A nanobody against a BclA C-terminal domain

The target is a BclA C-terminal domain-containing protein from Eubacteriales, possibly a single domain of it: MANGTQITLKPGYYLVSYHVSVYLRSAGFMQVTPSYNGAPHLELGIYSRTSEASTVGGSNTIVISVPSDTNFTLTYNSNAMSVEGAATVSVVKLQA

The starting binder is a nanobody of 112 residues: EVQLVESGGGLVQAGGSLRLSCVASGITLEDHLLAWYRQPPGNERDWVATIVDDFLQYADSVKGRFTVSRDNAKNTLYLQMNSLEPEDTATYYCWDKEDNIWGQGTLVTVSS

Co-folded model of the target and the binder:
């Protein structure tokens, strides 16, 4: 699964909610990492593991401060073949 | 009584090498997403490297110089740091994503 989600944000504060699910065809993990303000933020990511073929996934909602133009992206990583992938990203700019 | 303890930091001249260790107790690190972070003096904590299973990821600033690895038999995470630069001066922390725990840190000072 490639980096297909990229959202350009202007300076401000944002509520960002994201959800990812995939079916892993064997034991393995799914790791989804948000990147913004020039860096990946693994502590805010989704990490899910299974011991057999199964659906894995998760979601997170964060508030971020954007001091200058940035791209918000989600990067996917796994050690198992995945199918039926779904991802949703919602962004709401908060009033200052 | 879960904890992570970093060691191996110290003073080193630019161009030198250090190997950091992070020993876990109370948990087993196998299959965990593990990472190294560093906090330069007066700055925020920055991501350095991640290991999960056989997958390794590195910050651009350390690619080719740092290597993350793990020894499951010793329940230990390592960071091999080569070609050190003054900009690498920081307190280095290990982090376990699943348990959301951090070590206490080990200081690395790189002199010019």
């Amino acid at each position: 699964m490639a980096n297909g989600t990229q959202i350009t944000l202007k300076p401000g504060y944002y509520l960002v909610s994201y959800h990812v699910s995939v079916y892993l065809r064997s034991a393995g993990f799914m790791q989804v990492t948000p990147s913004y303000n020039g860096a990946p933020h693994l502590e805010l990511g989704i990490y899910s593991r299974t011991s057999e073929a199964s659906t894995v996934g998760g979601s997170n909602t964060i508030v971020i401060s954007v001091p200058s133009d940035t791209n918000f992206t989600l990067t996917y990583n796994s050690n198992a073949m995945s199918v039926e992938g779904a991802a949703t990203v919602s962004v709401v700019k908060l009033q200052a | 009584e879960v904890q992570l303890v970093e060691s191996g930091g110290g003073l080193v001249q630019a161009g030198g090498s250090l190997r950091l260790s992070c020993v876990a107790s109370g948990i087993t690190l196998e299959d965990h997403l593990l990472a190294w972070y560093r906090q330069p003096p007066g700055n925020e904590r920055d991501w350095v490297a991640t290991i999960v299973d056989d997958f390794l990821q590195y910050a651009d600033s350390v690619k080719g110089r740092f290597t993350v690895s793990r020894d499951n038999a010793k329940n230990t995470l390592y960071l091999q740091m080569n070609s050190l630069e003054p900009e690498d001066t920081a307190t280095y922390y290990c982090w376990d994503k699943e348990d959301n725990i951090w070590g206490q840190g080990t200081l690395v000072t790189v002199s010019s």

The site on the target consists of Phe29, Gln31, Tyr47, Arg49 and Asn77 on strands, Leu42 and Glu43 in a helical stretch, and Pro40 and Asn79 in loops. The binder meets it with all three CDR loops and the framework residues Tyr37 and Trp47. Numbering is sequential along each chain and follows no antibody scheme. Every structure and outcome here comes from a prediction, and nothing has been measured at the bench. Each trial changes the best design so far, called the parent, and is compared with it.

Trial 1. Problem: What happens with L33V/D53N, one change in CDR1 and one in CDR2? Solution: The pair comes out behind in the prediction. In the parent, binder Leu33 rests on target Gln31 and Tyr47, while binder Asp53 lies against target Phe29, forms a salt bridge with Arg49 and hydrogen-bonds to Asn79. Valine has less reach and asparagine has no charge, but the variant cannot be placed reliably, and either change could be responsible.

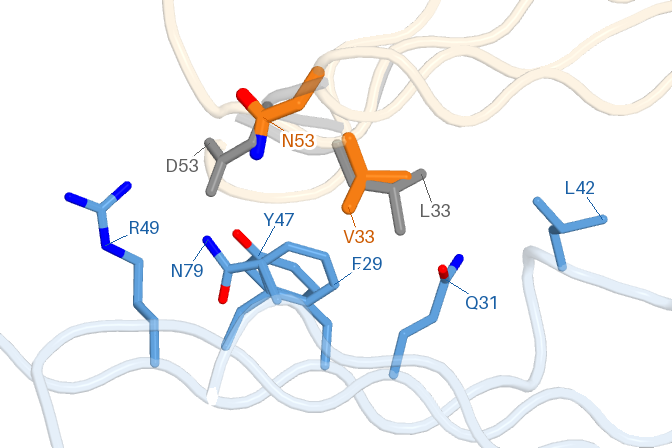
L33V/D53N near target Gln31, Tyr47, Arg49 and Asn79, with old side chains in gray, new ones in orange and target residues in blue. Only one of the repeated predictions is pictured each time, with dashes for its possible hydrogen bonds; some don't hold up in repeat predictions, and the text doesn't count them.

Trial 2. Problem: How does V52M/E98Y, in CDR2 and CDR3, compare? Solution: The calculation disfavors it. Binder Val52 sits against the rings of target Phe29 and Tyr47, and binder Glu98 only grazes that tyrosine. A longer methionine might crowd the rings, but with no dependable model of the complex, its effect cannot be separated from that of the new tyrosine.

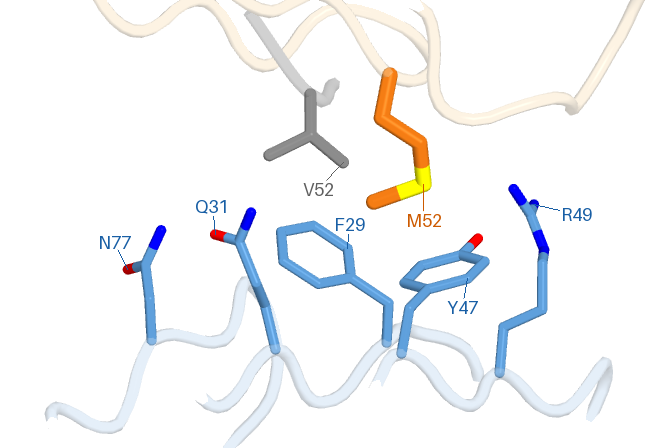
V52M beside target Phe29 and Tyr47.

Trial 3. Problem: What does T50N do in CDR2? Solution: The prediction is about level, so the parent stays. Binder Asn50 leans on target Leu42 just as the threonine does. Both side chains are small and polar, which probably explains why one can stand in for the other.

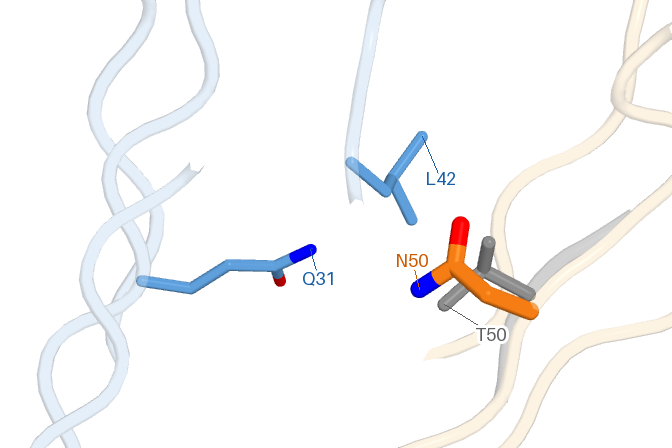
T50N with target Gln31 and Leu42.

Trial 4. Problem: Does the extra methylene of D31E, in CDR1, make a difference? Solution: This variant comes out ahead in the prediction and becomes the parent. Both acids at binder position 31 lie against target Arg49 and make backbone hydrogen bonds with target Tyr47 and Arg49. The longer side chain may settle more comfortably along the arginine, but the contacts are unchanged and do not explain the gain.

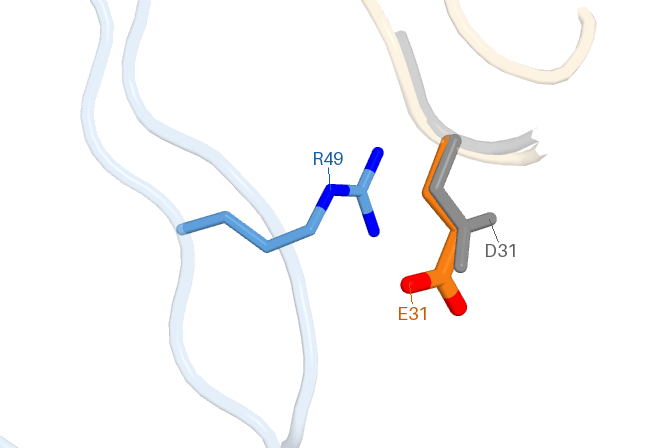
D31E next to target Arg49.

Trial 5. Problem: How does L33R fare in CDR1? Solution: It is strongly disfavored by the calculation. The parent's Leu33 offers a compact hydrocarbon surface to target Gln31 and Tyr47, and with arginine no convincing complex emerges. Among this parent's side chains, there may be no room for a long, positively charged one at that spot.

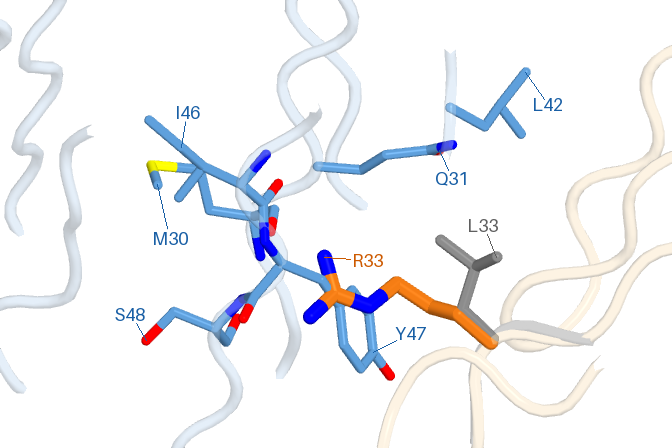
L33R, laid onto the parent's pose, among target Gln31, Leu42 and Tyr47.

Trial 6. Problem: What follows from T50V/K97S, in CDR2 and CDR3? Solution: The pair falls far behind in the prediction. Binder Thr50 touches target Leu42, while binder Lys97 runs along target Tyr47 and hydrogen-bonds to the backbone of Leu42, Glu43 and Gly45. Serine is too short to replace that reach, which makes it a suspect, but the variant's placement is uncertain and two things have changed.

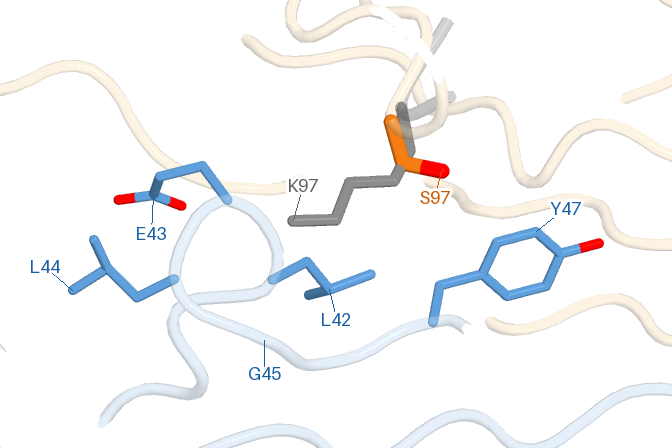
K97S near target Leu42, Glu43, Gly45 and Tyr47.

Trial 7. Problem: What about T50V alone? Solution: The calculation rates it about equal to the parent, and it is not kept. Valine has threonine's shape and still meets target Leu42, although two hydrogen bonds disappear, from binder Gln57 to target Gln31 and from binder Lys97 to the target's Glu43 backbone. The setback in trial 6 therefore seems to need K97S, alone or in combination.

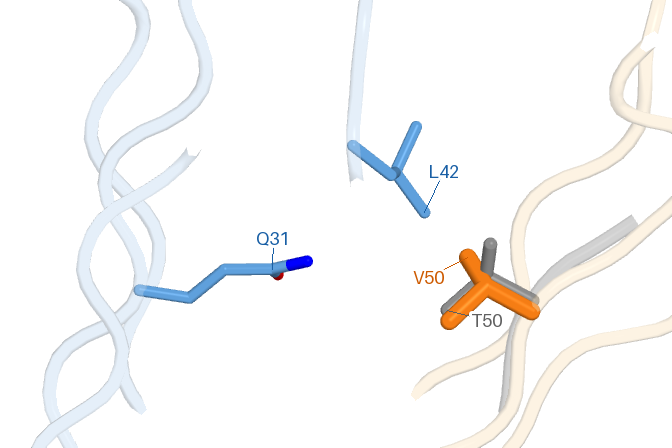
T50V with target Gln31 and Leu42.

Trial 8. Problem: Where does E31D/K97L, in CDR1 and CDR3, leave the design? Solution: Far behind the parent in the prediction, and without a trustworthy pose. E31D merely restores the starting residue, which contacts target Tyr47 and Arg49 in much the same way, so suspicion falls on K97L. Leucine could cover an aromatic ring, but it lacks the amino group that binder Lys97 offers to the target's backbone.

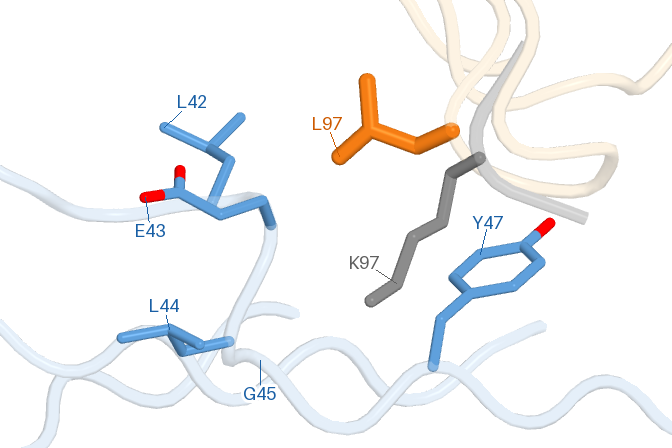
K97L near target Leu42, Glu43, Gly45 and Tyr47.

Trial 9. Problem: What is the effect of T50I in CDR2? Solution: The calculation disfavors it by a wide margin. Threonine, asparagine and valine at binder position 50 all fit against target Leu42, yet isoleucine yields no reliable complex. It is only one carbon larger than valine, which suggests a space that limits bulk more strictly than polarity.

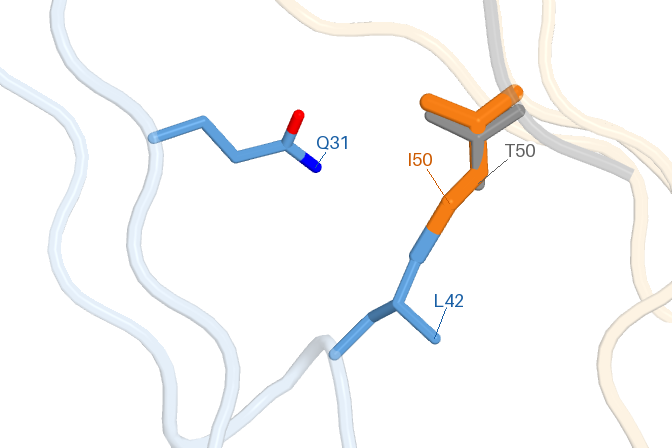
T50I with target Gln31 and Leu42.

Trial 10. Problem: How does L33N in CDR1 compare? Solution: It comes out far behind in the prediction. The binder can no longer be placed with confidence, so only the old contacts are known: Leu33 against target Gln31 and Tyr47. Asparagine branches like leucine but ends in a polar amide, and probably offers too little hydrocarbon to the tyrosine ring.

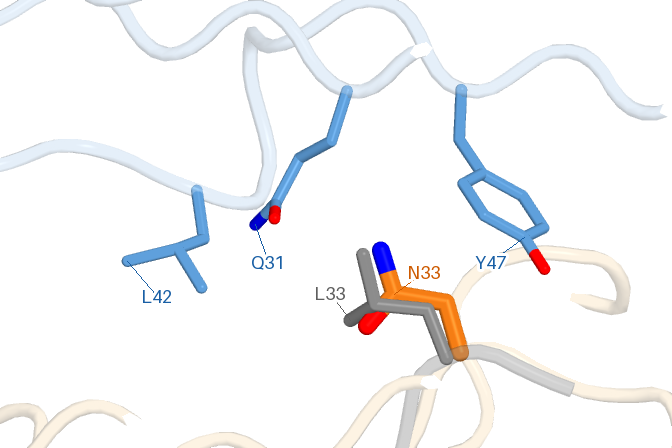
L33N, laid onto the parent's pose, near target Gln31, Leu42 and Tyr47.

Trial 11. Problem: What happens when E31W puts a large ring in CDR1? Solution: The prediction hardly moves, and Glu31 stays. Binder Trp31 keeps the backbone hydrogen bonds with target Tyr47 and Arg49 and still lies against the arginine. Main-chain bonds need no particular side chain, so this position appears to depend little on negative charge.

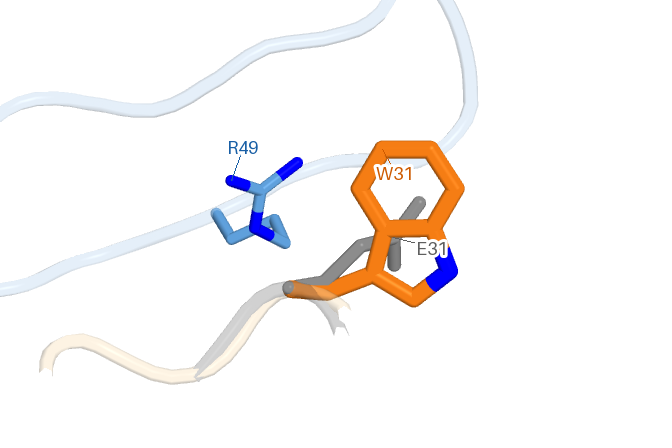
E31W next to target Arg49.

Trial 12. Problem: What comes of Q57G in CDR2? Solution: It is heavily disfavored by the calculation. Binder Gln57 hydrogen-bonds to target Gln31, a natural pairing of two amides, and the glycine variant finds no dependable position. Trial 7 loses that bond at little cost, so the missing bulk or glycine's flexible backbone may matter as well.

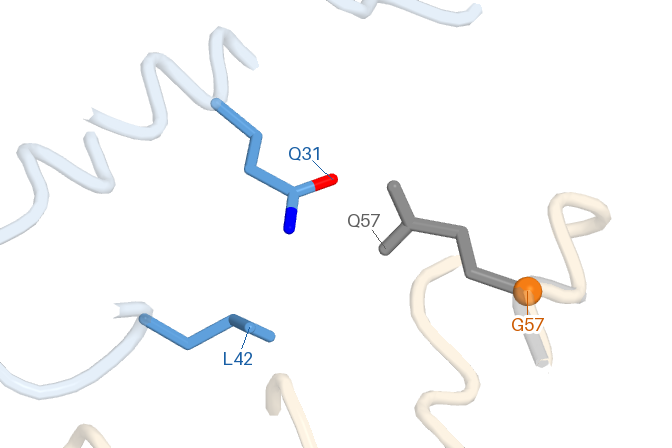
Q57G, laid onto the parent's pose, near target Gln31 and Leu42.

Trial 13. Problem: How does the design respond to D53M in CDR2? Solution: It roughly ties in the prediction, and the parent stands. Binder Met53 keeps the contact with target Phe29 but gives up the salt bridge to Arg49 and the hydrogen bond to Asn79. Binder Glu31 also loses its backbone bond with the arginine. However, binder Glu98 now meets that arginine and forms its own salt bridge, which may make up for the losses.

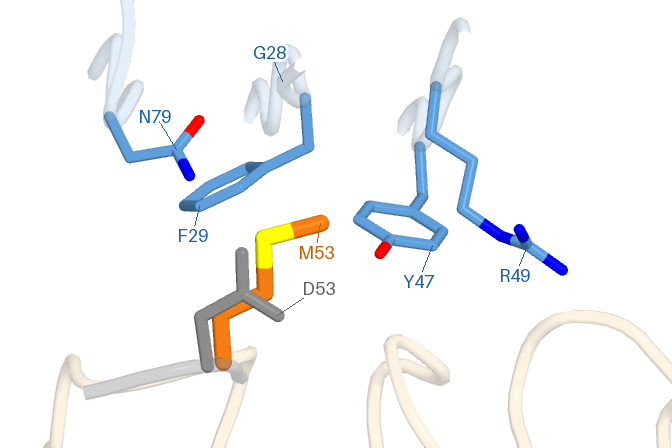
D53M among target Phe29, Arg49 and Asn79.

Trial 14. Problem: What does V52K do in CDR2? Solution: It lands far behind in the prediction, with no credible arrangement of the two proteins. Binder Val52 is a small nonpolar group against target Phe29 and Tyr47. Lysine brings extra length, as methionine does in trial 2, plus a positive charge near target Arg49, and both are plausible liabilities.

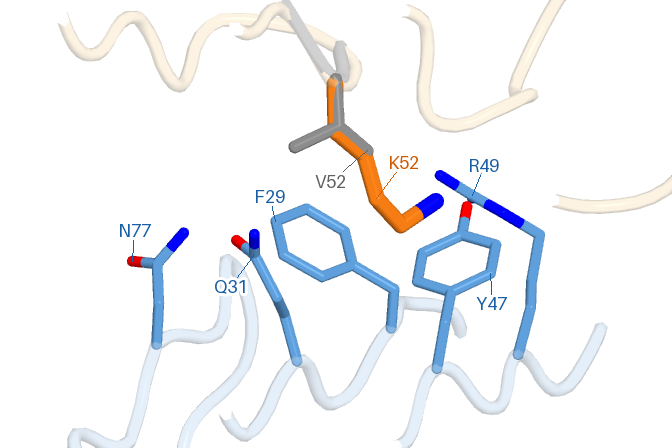
V52K near target Phe29, Tyr47 and Arg49.

Trial 15. Problem: And F55R, further along CDR2? Solution: The calculation has no clear preference, so Phe55 remains. In this parent, binder Phe55 rests on target Asn77. The arginine instead lies against target Phe29 and Asn79 and hydrogen-bonds to the backbone of Ser78. This largely polar part of the site seems to accept either set of contacts.

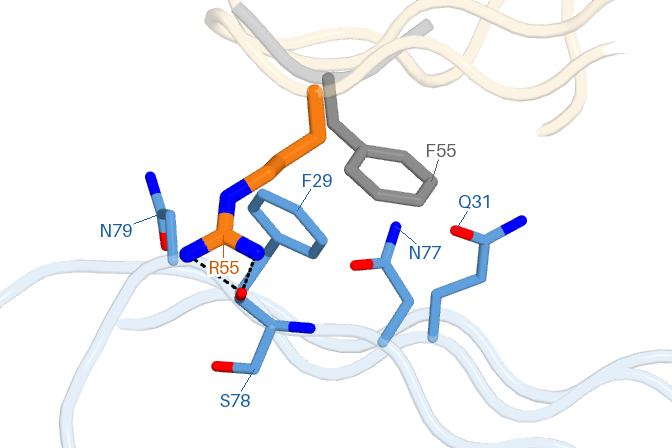
F55R among target Phe29, Asn77, Ser78 and Asn79.

Trial 16. Problem: What results from L33R/K97S, in CDR1 and CDR3? Solution: The pair is strongly favored by the calculation and becomes the parent. Where binder Leu33 only touches target Gln31 and Tyr47, Arg33 hydrogen-bonds to Gln31 and lies against both Leu42 and Tyr47. Binder Ser97 drops the lysine's backbone bonds and just brushes the target tyrosine. Elsewhere, binder Tyr37 gains packing and a backbone hydrogen bond with target Glu43, and binder Gln57 gains a bond to target Asn77, while binder Glu31 loses its backbone bond with Tyr47 and its packing on Arg49. Since L33R alone falls far behind in trial 5, the arginine depends on the change at 97. Arg33 and Lys97 would both bring a long, positive side chain to target Leu42 and Tyr47, so removing the lysine probably relieves crowding or repulsion.

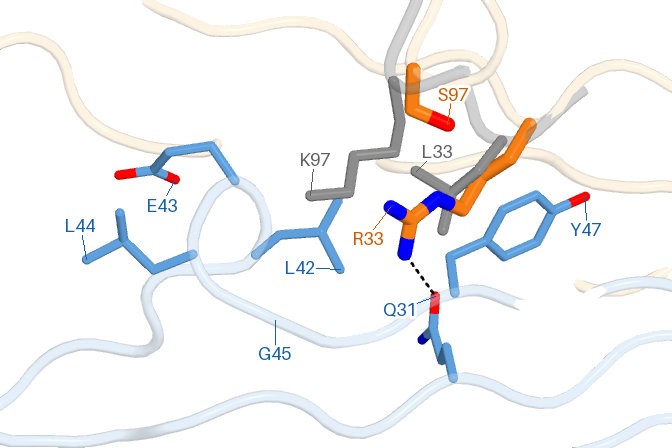
L33R/K97S with target Gln31, Leu42, Glu43, Gly45 and Tyr47.

Trial 17. Problem: How does T50V fare on this parent? Solution: It comes out ahead in the prediction and is carried forward. Binder position 50 touches target Leu42 before and after. A methyl in place of a hydroxyl suits a leucine neighbor, though the contacts do not show why this helps here and not in trial 7. The design also differs from that of trial 6 only by Arg33, more evidence that positions 33 and 97 are coupled.

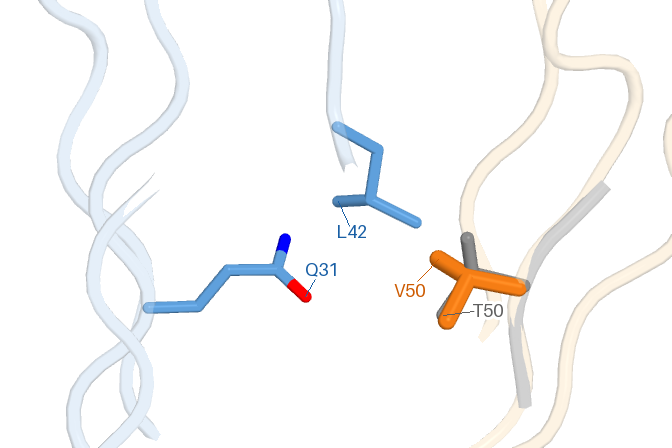
T50V with target Gln31 and Leu42.

Trial 18. Problem: What happens with E31N/R33L, both in CDR1? Solution: The calculation strongly disfavors the pair, and the complex becomes uncertain. In the parent, binder Glu31 scarcely reaches target Arg49, whereas binder Arg33 engages target Gln31, Leu42 and Tyr47. Losing the arginine is the likelier cause, since it recreates the Leu33 and Ser97 combination of trial 6, but E31N is not tested separately.

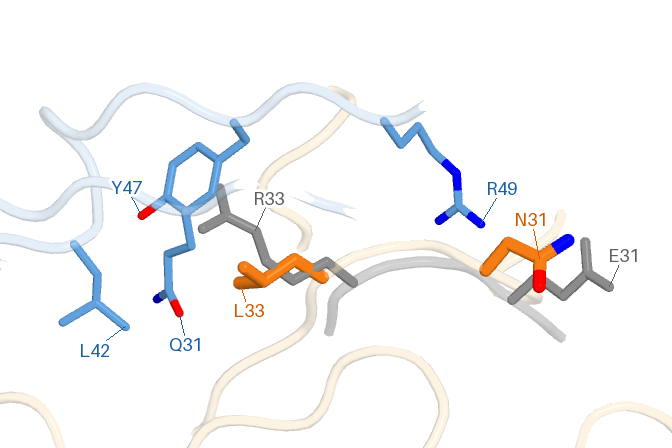
E31N/R33L near target Gln31, Leu42, Tyr47 and Arg49.

The best design overall is that of trial 17. It carries D31E/L33R/T50V/K97S, has a confidently modelled interface, and comes out far ahead of the start in the prediction.

Its sequence is: EVQLVESGGGLVQAGGSLRLSCVASGITLEEHRLAWYRQPPGNERDWVAVIVDDFLQYADSVKGRFTVSRDNAKNTLYLQMNSLEPEDTATYYCWDSEDNIWGQGTLVTVSS

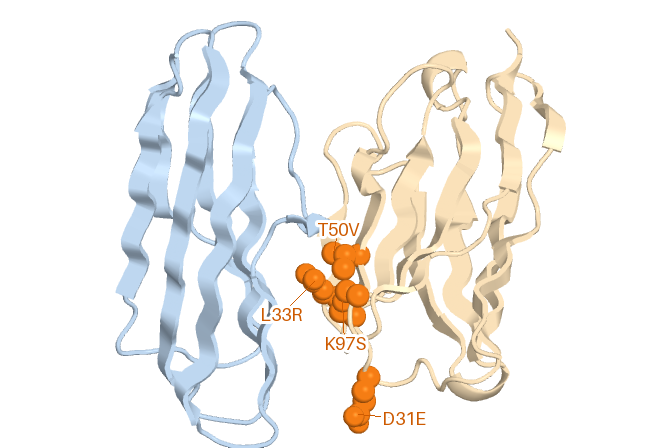
The final complex, with the target in pale blue, the binder in pale orange and the side chains that differ from the start as orange spheres.

What, then, does this target want? The predictions favor one long, positive side chain reaching toward target Leu42 and Tyr47. The best arrangement is binder Arg33, which also bonds to target Gln31, with a small serine at 97. Lys97 with Leu33 is the less favored alternative.

Around it, the predictions favor compact nonpolar residues, with binder Val50 on target Leu42 and binder Val52 on target Phe29. They also favor keeping binder Gln57, whose amide bonds to target Gln31 and Asn77. Target Arg49 has an acidic partner in binder Asp53, although Glu98 can apparently take over. Binder Tyr37 and Trp95 meet target Glu43, and binder Trp47 covers target Pro40 and Leu42, but these three are never varied. Binder positions 31 and 55 are more forgiving, accepting tryptophan and arginine respectively.

The calculation counts against isoleucine at binder position 50, lysine at 52, glycine at 57 and asparagine at 33. Above all, it favors choosing positions 33 and 97 together, avoiding both Arg33 alongside Lys97 and Leu33 without that lysine.